Mutating a minibinder against a Skermanella aerolata PAS domain-containing protein

The target was a PAS domain-containing protein from Skermanella aerolata, possibly a single domain of it.

Target sequence: MMLTDSRQVSNFLATCDIEELRSFLDQVGCPMFAIDVDRDGGFRIATVNEEYERTYGFSHAQASGRRLVDLLQPAEFQRIGDNYRRCIGQGTRITYDETVEFATGVLWARTTLNPLFLDGRAVRLIGSCTDTTAHVQAEQFLAAAHRMARLGWWRRHRQVVGREPRVGRV

Starting minibinder sequence: SNREEFERIFSALVRMLVLRAKKQGRTDPEEIIREAMELYRSYRVIYAREHGVIVSLSEEEIRDIVLRVMEELR

Here is the predicted structure of the unmutated complex.
């Protein structure tokens, strides 16, 4: 029973080469990336798929084989590394929100990350991303509108008795 | 549908399997089909766990997927 159903797919994905892995990720239809975990615990980009390239402008040719410590600003490296280590420590899929920075702005993304183990050691992480920028902007707009509506009620209530400028929380 | 999604991802796994076999010089369709059956059994469990739905493919359907992918990757 060493060959349980779920372990066979995981072992297959953990051991495939970069060409095989990229071919698989291209079939999924969303932005995806894969990270190799070095024996010293360092993180190295295995590949990104075509949808990831289109969405974020960071290509397989630019990324493959590069260590994250060499690609990222220290604060980004620490934050991204913390999430990767948390995924490995939990040994299961995690989902989290993050920012993706590029030359023209910041995007919000929801990332789902799956760890792959070989002989009890994490060897690879597979991630997928969903652009959440519009959702975050809509939430921020609704929060601002709610705040403005509450302030408007307060002004109306006060105008009859004696005028008071807007109070508090603007 | 669940079945269409399952078949799309499973076909992607089969594609990886065929590419690997090709690099290793293995071209026997029966060997590749046997390996695909193992991957199918594994993926079926994963899919059911994530989606709450069991998708079943027959051995004949899996054979057809493998042979189609092998022809596409000639």
């Amino acid at each position: 029973m060493m060959l349980t159903d779920s372990r066979q797919v995981s072992n297959f994905l953990a051991t495939c080469d970069i060409e095989e892995l990229r071919s698989f990720l291209d079939q999924v239809g969303c932005p995806m990336f894969a990270i190799d975990v070095d024996r010293d615990g360092g993180f190295r980009i295995a590949t990104v798929n075509e949808e990831y390239e289109r969405t974020y402008g960071f290509s397989h040719a630019q990324a493959s084989g590069r260590r994250l410590v060499d690609l990222l600003q220290p604060a980004e490296f620490q934050r991204i590394g913390d999430n990767y280590r948390r995924c490995i420590g939990q040994g299961t899929r995690i989902t989290y929100d993050e920012t993706v920075e590029f030359a023209t702005g910041v995007l919000w993304a929801r990332t789902t990350l799956n760890p792959l183990f070989l002989d009890g050691r994490a060897v690879r992480l597979i991630g997928s991303c969903t652009d959440t920028t519009a959702h975050v902007q809509a939430e921020q707009f609704l929060a601002a509108a709610h705040r403005m509506a509450r302030l408007g009620w307060w002004r109306r209530h006060r105008q009859v008795v004696g005028r008071e400028p807007r109070v508090g929380r603007v | 549908s669940n079945r269409e999604e399952f078949e799309r991802i499973f076909s992607a796994l089969v594609r990886m399997l065929v590419l690997r076999a090709k690099k290793q010089g293995r071209t026997d369709p029966e060997e590749i089909i046997r390996e695909a059956m193992e991957l199918y059994r594994s993926y079926r469990v994963i899919y059911a766990r994530e989606h709450g739905v069991i998708v079943s493919l027959s051995e004949e359907e899996i054979r057809d997927i493998v042979l189609r992918v092998m022809e596409e990757l000639r």

All structures and binding effects described here were computed, not measured.

The first variant changed S to W at position 42, in the binder's second helix, and was a poorer predicted binder than the starting design. The mutation replaced a small polar side chain with a bulky aromatic one. Neither sequence could be placed on the target with confidence, so there were no reliable contacts to explain the difference. The starting design remained the incumbent.

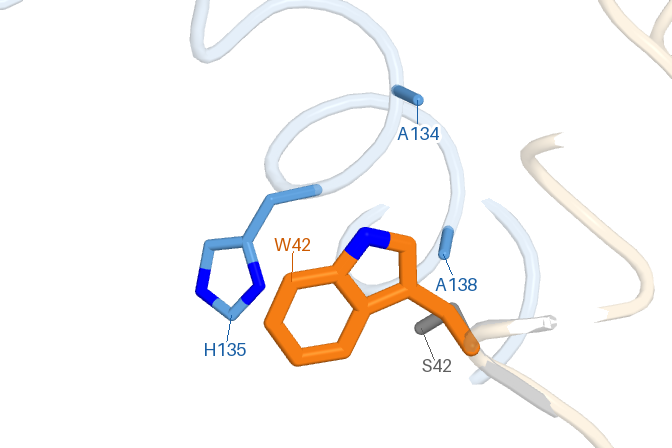
S to W at position 42 near target A134, H135 and A138, with the starting binder laid onto the variant's pose, the old side chain in gray, the new one in orange and target residues in blue. These views use one predicted model apiece and draw its polar contacts as dashes; the description keeps to bonds found in a majority of the models.

Changing E to P at position 38, also in the second helix, was predicted to strengthen binding greatly. The design now had a well-defined pose, in which P38 rested against Q8 in a helix of the target. Proline offers a compact, uncharged ring and restricts the backbone, often bending a helix. The gain may have come from the new packing, the lost negative charge or a change in helix shape. This variant became the incumbent, and P38 was carried forward.

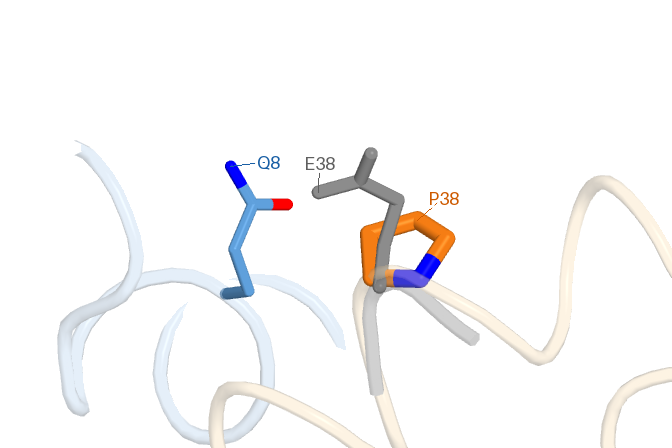
E to P at position 38, shown with target Q8.

With L to S at position 13, in the binder's first helix, the modelled interface deteriorated sharply. The incumbent's L13 lay against target V9 and F24, whereas the serine variant had no dependable pose. Serine is short and polar, so it probably left these hydrophobic side chains without the cover that leucine had given them. L13 was kept.

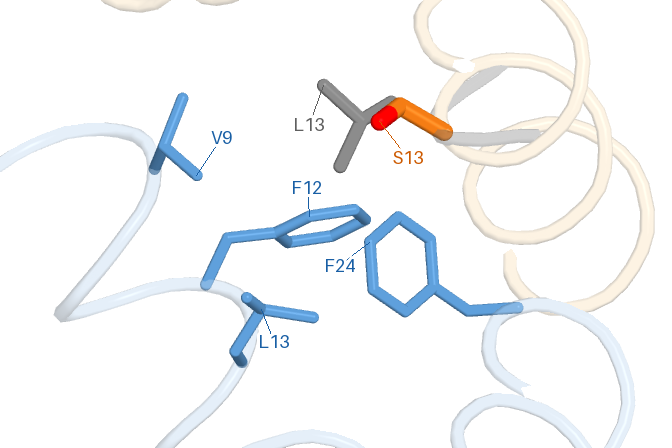
L to S at position 13, with the variant laid onto the incumbent's pose beside target V9, F12, L13 and F24.

The mutation R to V at position 20 greatly reduced predicted binding. From the first helix, binder R20 had leaned on target F12 and E20 and formed a salt bridge with that glutamate. Arginine suits such a mixed site because its long stem can lie against an aromatic ring while its charged tip pairs with an acid. Valine has neither the reach nor the charge, which may be why the pose became uncertain. The incumbent stood.

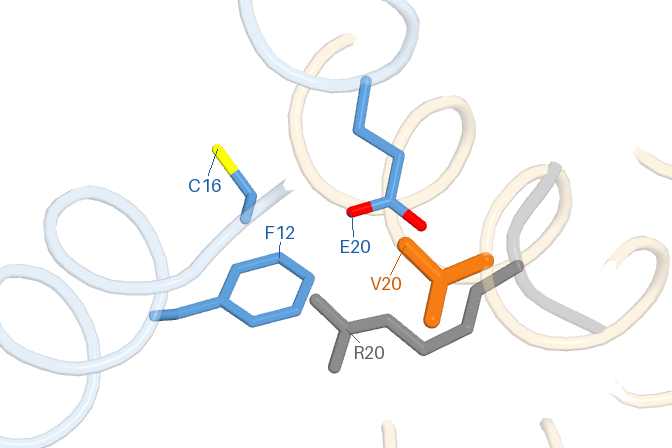
R to V at position 20, with the variant laid onto the incumbent's pose beside target F12, C16 and E20.

Predicted binding was essentially unchanged by V to I at position 69, in the binder's third helix. Neither residue made a lasting contact with the target. Adding a little hydrophobic bulk away from the interface apparently mattered little, and the mutation was not adopted.

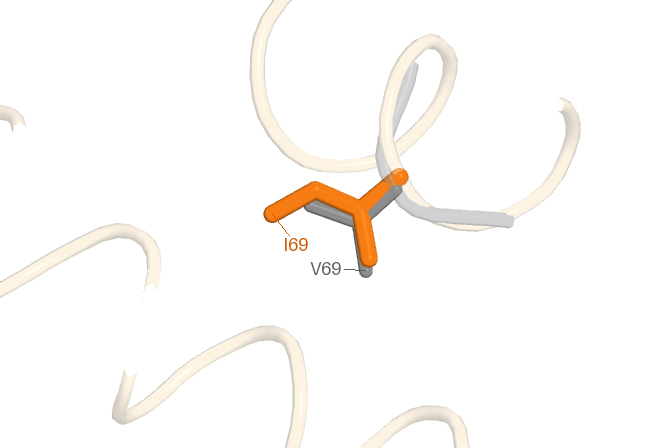
V to I at position 69, with no target residue close enough to be drawn.

A variant with R to G at position 15 underperformed badly in silico. Binder R15, in the first helix, had lain against target Q27, and with glycine the binder could no longer be placed reliably. Glycine removes the side chain entirely and also tends to destabilize helices. Either the lost contact or a looser helix could have been responsible, and R15 stayed.

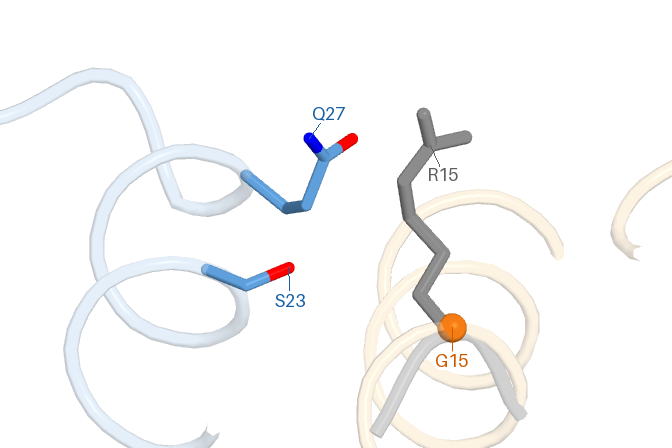
R to G at position 15, with the variant laid onto the incumbent's pose beside target S23 and Q27.

Replacing Y with F at position 43, in the second helix, gave a much poorer predicted binder. Both rings only grazed target V9, so the contacts did not explain the result. The two residues differ only by tyrosine's hydroxyl group, which may have helped to hold the binder's own structure. The incumbent kept Y43.

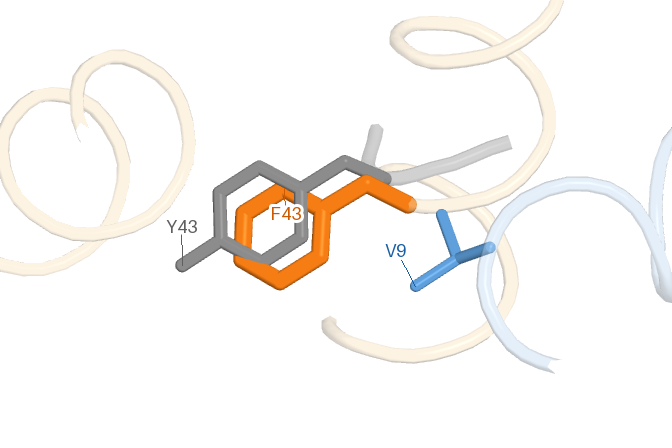
Y to F at position 43, shown with target V9.

The modelled interface deteriorated with R to F at position 8, in the first helix. Binder R8 had hydrogen-bonded to the backbone of target Q27 and V28, at the end of a target helix. F8 lay against Q27 but could not make those bonds. Backbone carbonyls at a helix end are often free to accept hydrogen bonds, so this spot probably suited a donor better than a nonpolar ring. R8 was retained.

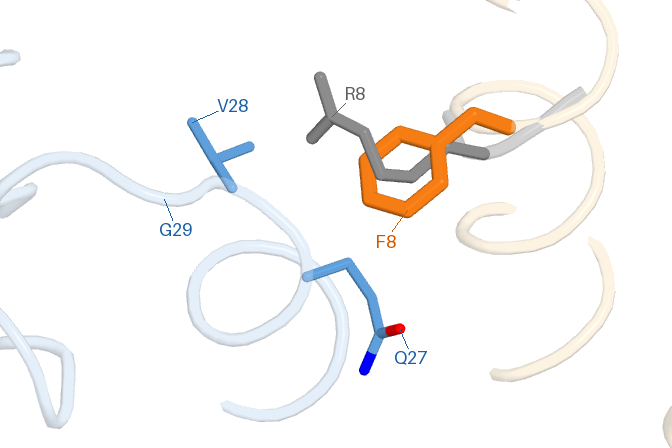
R to F at position 8, shown with target Q27, V28 and G29.

Shortening L to V at position 39 was predicted to weaken binding severely. Binder L39, in the second helix, had nestled against target Q8, V9 and F12, while the valine variant lacked a trustworthy pose. Valine is hydrophobic too, but it branches close to the backbone and is less favorable in helices. It probably could not fill the space that leucine had occupied, and the incumbent was unchanged.

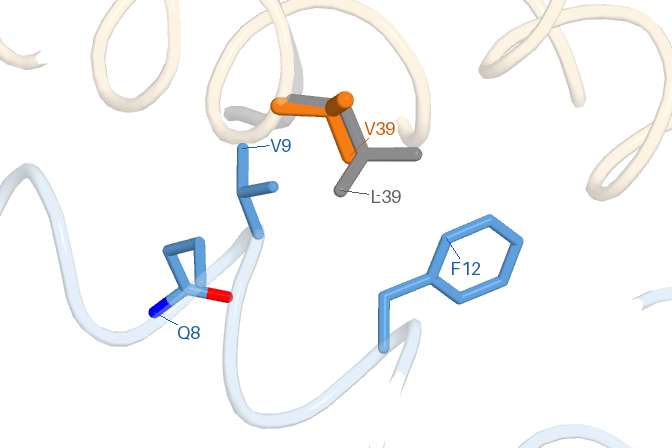
L to V at position 39, shown with target Q8, V9 and F12.

The variant with P to D at position 38 fell far below the incumbent in predicted binding. The proline's contact with target Q8 gave way to an uncertain pose. Aspartate restored a negative charge and removed the ring, recreating much of the situation with the original glutamate. Both acidic residues thus fared much worse than proline, although the comparison could not separate charge from backbone shape. P38 stayed.

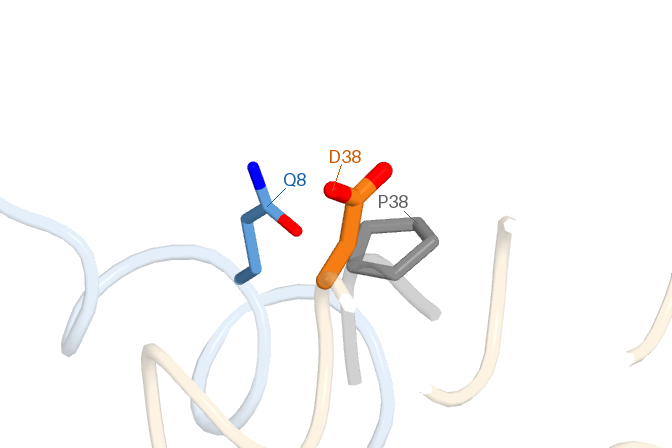
P to D at position 38, shown with target Q8.

Predicted binding was greatly reduced by L to V at position 13. As with serine, the leucine's packing against target V9 and F24 was replaced by an unreliable pose. Because valine is nonpolar, hydrophobic character alone was evidently not enough. Both replacements were shorter than leucine and less suited to a helix, suggesting that reach, and perhaps helix stability, mattered here. The incumbent kept L13.

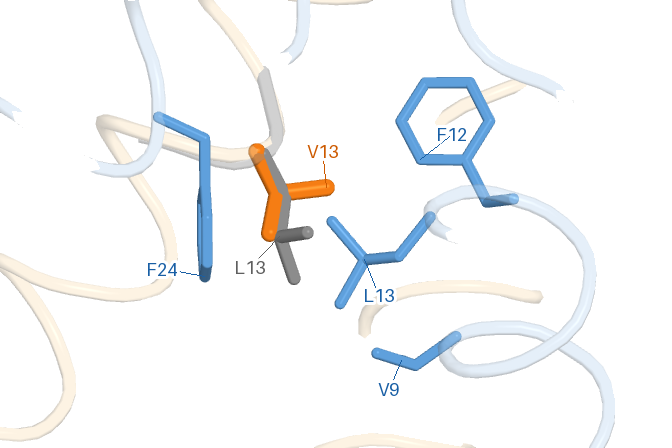
L to V at position 13, with the variant laid onto the incumbent's pose beside target V9, F12, L13 and F24.

Exchanging R for Y at position 49, in the second helix, produced a far poorer predicted binder. Binder R49 had only brushed target S6, yet the tyrosine variant could not be positioned with confidence. So light a contact did not account for so large a loss. The positive charge might have mattered to the binder itself or to its attraction to the target, but that remained speculation. R49 was kept.

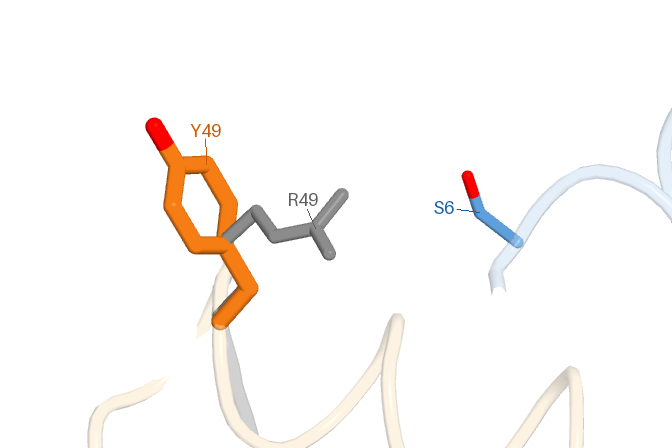
R to Y at position 49, with the variant laid onto the incumbent's pose beside target S6.

With L to N at position 39, the design underperformed by a wide margin in silico. Leucine's contacts with target Q8, V9 and F12 again gave way to an ill-defined pose. Asparagine has a roughly similar outline, but its polar amide is a poor partner for valine and phenylalanine. Taken with the valine result, this suggested that the site needed both leucine's shape and its nonpolar surface. The mutation was discarded.

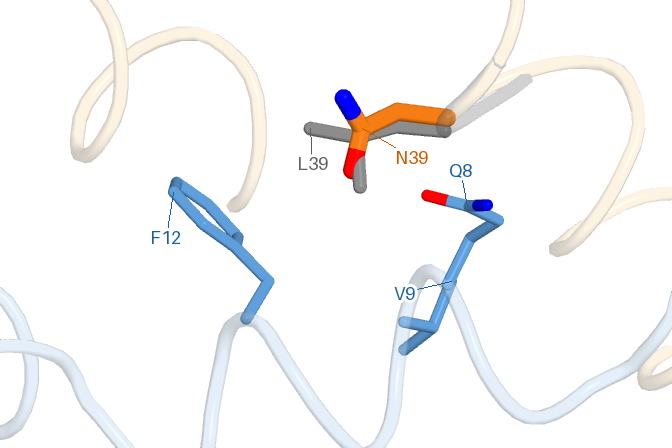
L to N at position 39, with the variant laid onto the incumbent's pose beside target Q8, V9 and F12.

Trimming M to A at position 16, in the first helix, improved the modelled interface greatly. Binder M16 had touched target F12, L13, C16, E20 and F24, whereas A16 touched only F12 and E20. Its neighbours, however, gained contacts. Binder L13 now reached target L13, and binder R20 formed hydrogen bonds to the backbone of target F12 and T15. The methionine had probably acted as a wedge, and the small, helix-favoring alanine let the surfaces settle closer together. A side chain that touches widely can still be too large for its place. This variant became the incumbent, carrying both A16 and P38.

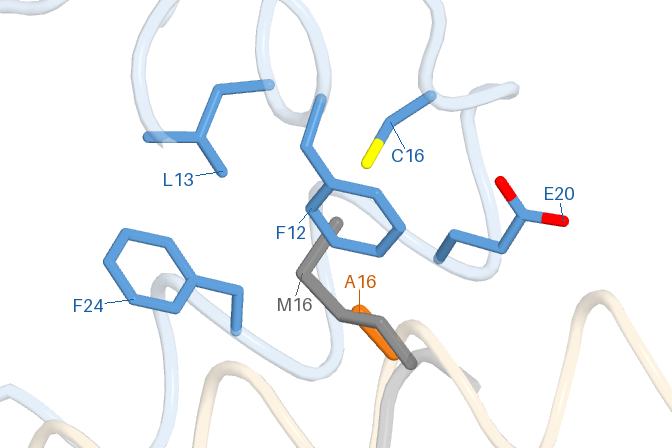
M to A at position 16, shown with target F12, L13, C16, E20 and F24.

Reversing the charge with E to K at position 50, in the second helix, left predicted binding about the same. Binder E50 had formed a salt bridge with R93, in a target loop. K50 lay against that arginine instead, bringing like charges close together. The absence of a clear penalty suggested that the salt bridge contributed little, perhaps because it was exposed to water, or that the new packing made up for it. The incumbent kept E50.

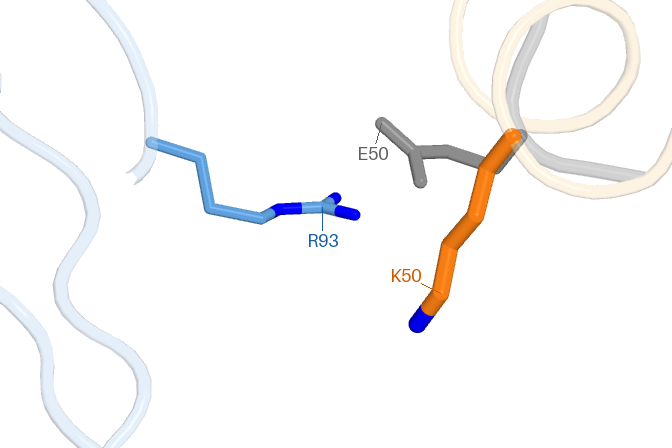
E to K at position 50, shown with target R93.

The best design overall combined E to P at position 38 with M to A at position 16. It was a far better predicted binder than the starting design and had a confidently modelled interface.

Final sequence: SNREEFERIFSALVRALVLRAKKQGRTDPEEIIREAMPLYRSYRVIYAREHGVIVSLSEEEIRDIVLRVMEELR

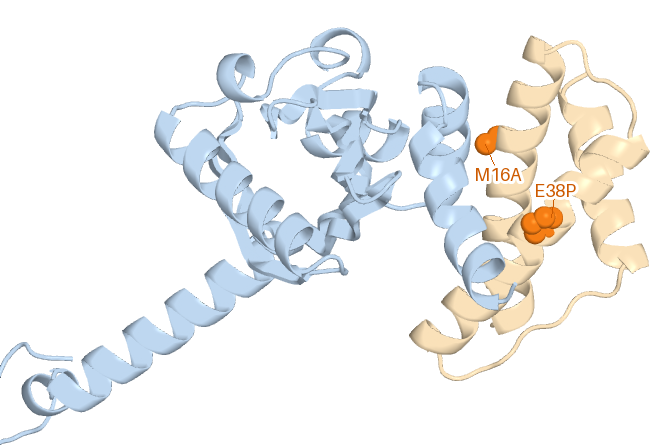
The final complex, with the target in pale blue, the binder in pale orange and the side chains that differ from the start as orange spheres.

Against this target, the predictions favored a binder whose first two helices covered the hydrophobic patch of target V9, F12, L13 and F24. Leucine was preferred at binder positions 13 and 39, a small alanine at position 16, and proline at position 38, against target Q8. Binder I9, A12, L17 and I46 added nonpolar contacts in the final model, though they were never varied. Binder S42 hydrogen-bonded to the backbone of target D5, S6 and V9.

Around that patch, the predictions favored long, basic side chains. Binder R8 bonded to the backbone of target Q27 and V28, R15 lay against target Q27, and R20 engaged target F12, T15 and E20. Binder K23, also untested, paired with the acidic target residues D17, E19 and E20. Binder Y43 and R49 were worth keeping despite their minimal contact, while positions 50 and 69 tolerated the mutations tried.

The changes to avoid, by these predictions, were shorter or polar residues at binder positions 13 and 39, methionine's bulk at 16, acidic residues at 38, and loss of the arginines at 8, 15 and 20. Tryptophan at 42 was also disfavored, although it was tried only in the starting design, whose pose was uncertain.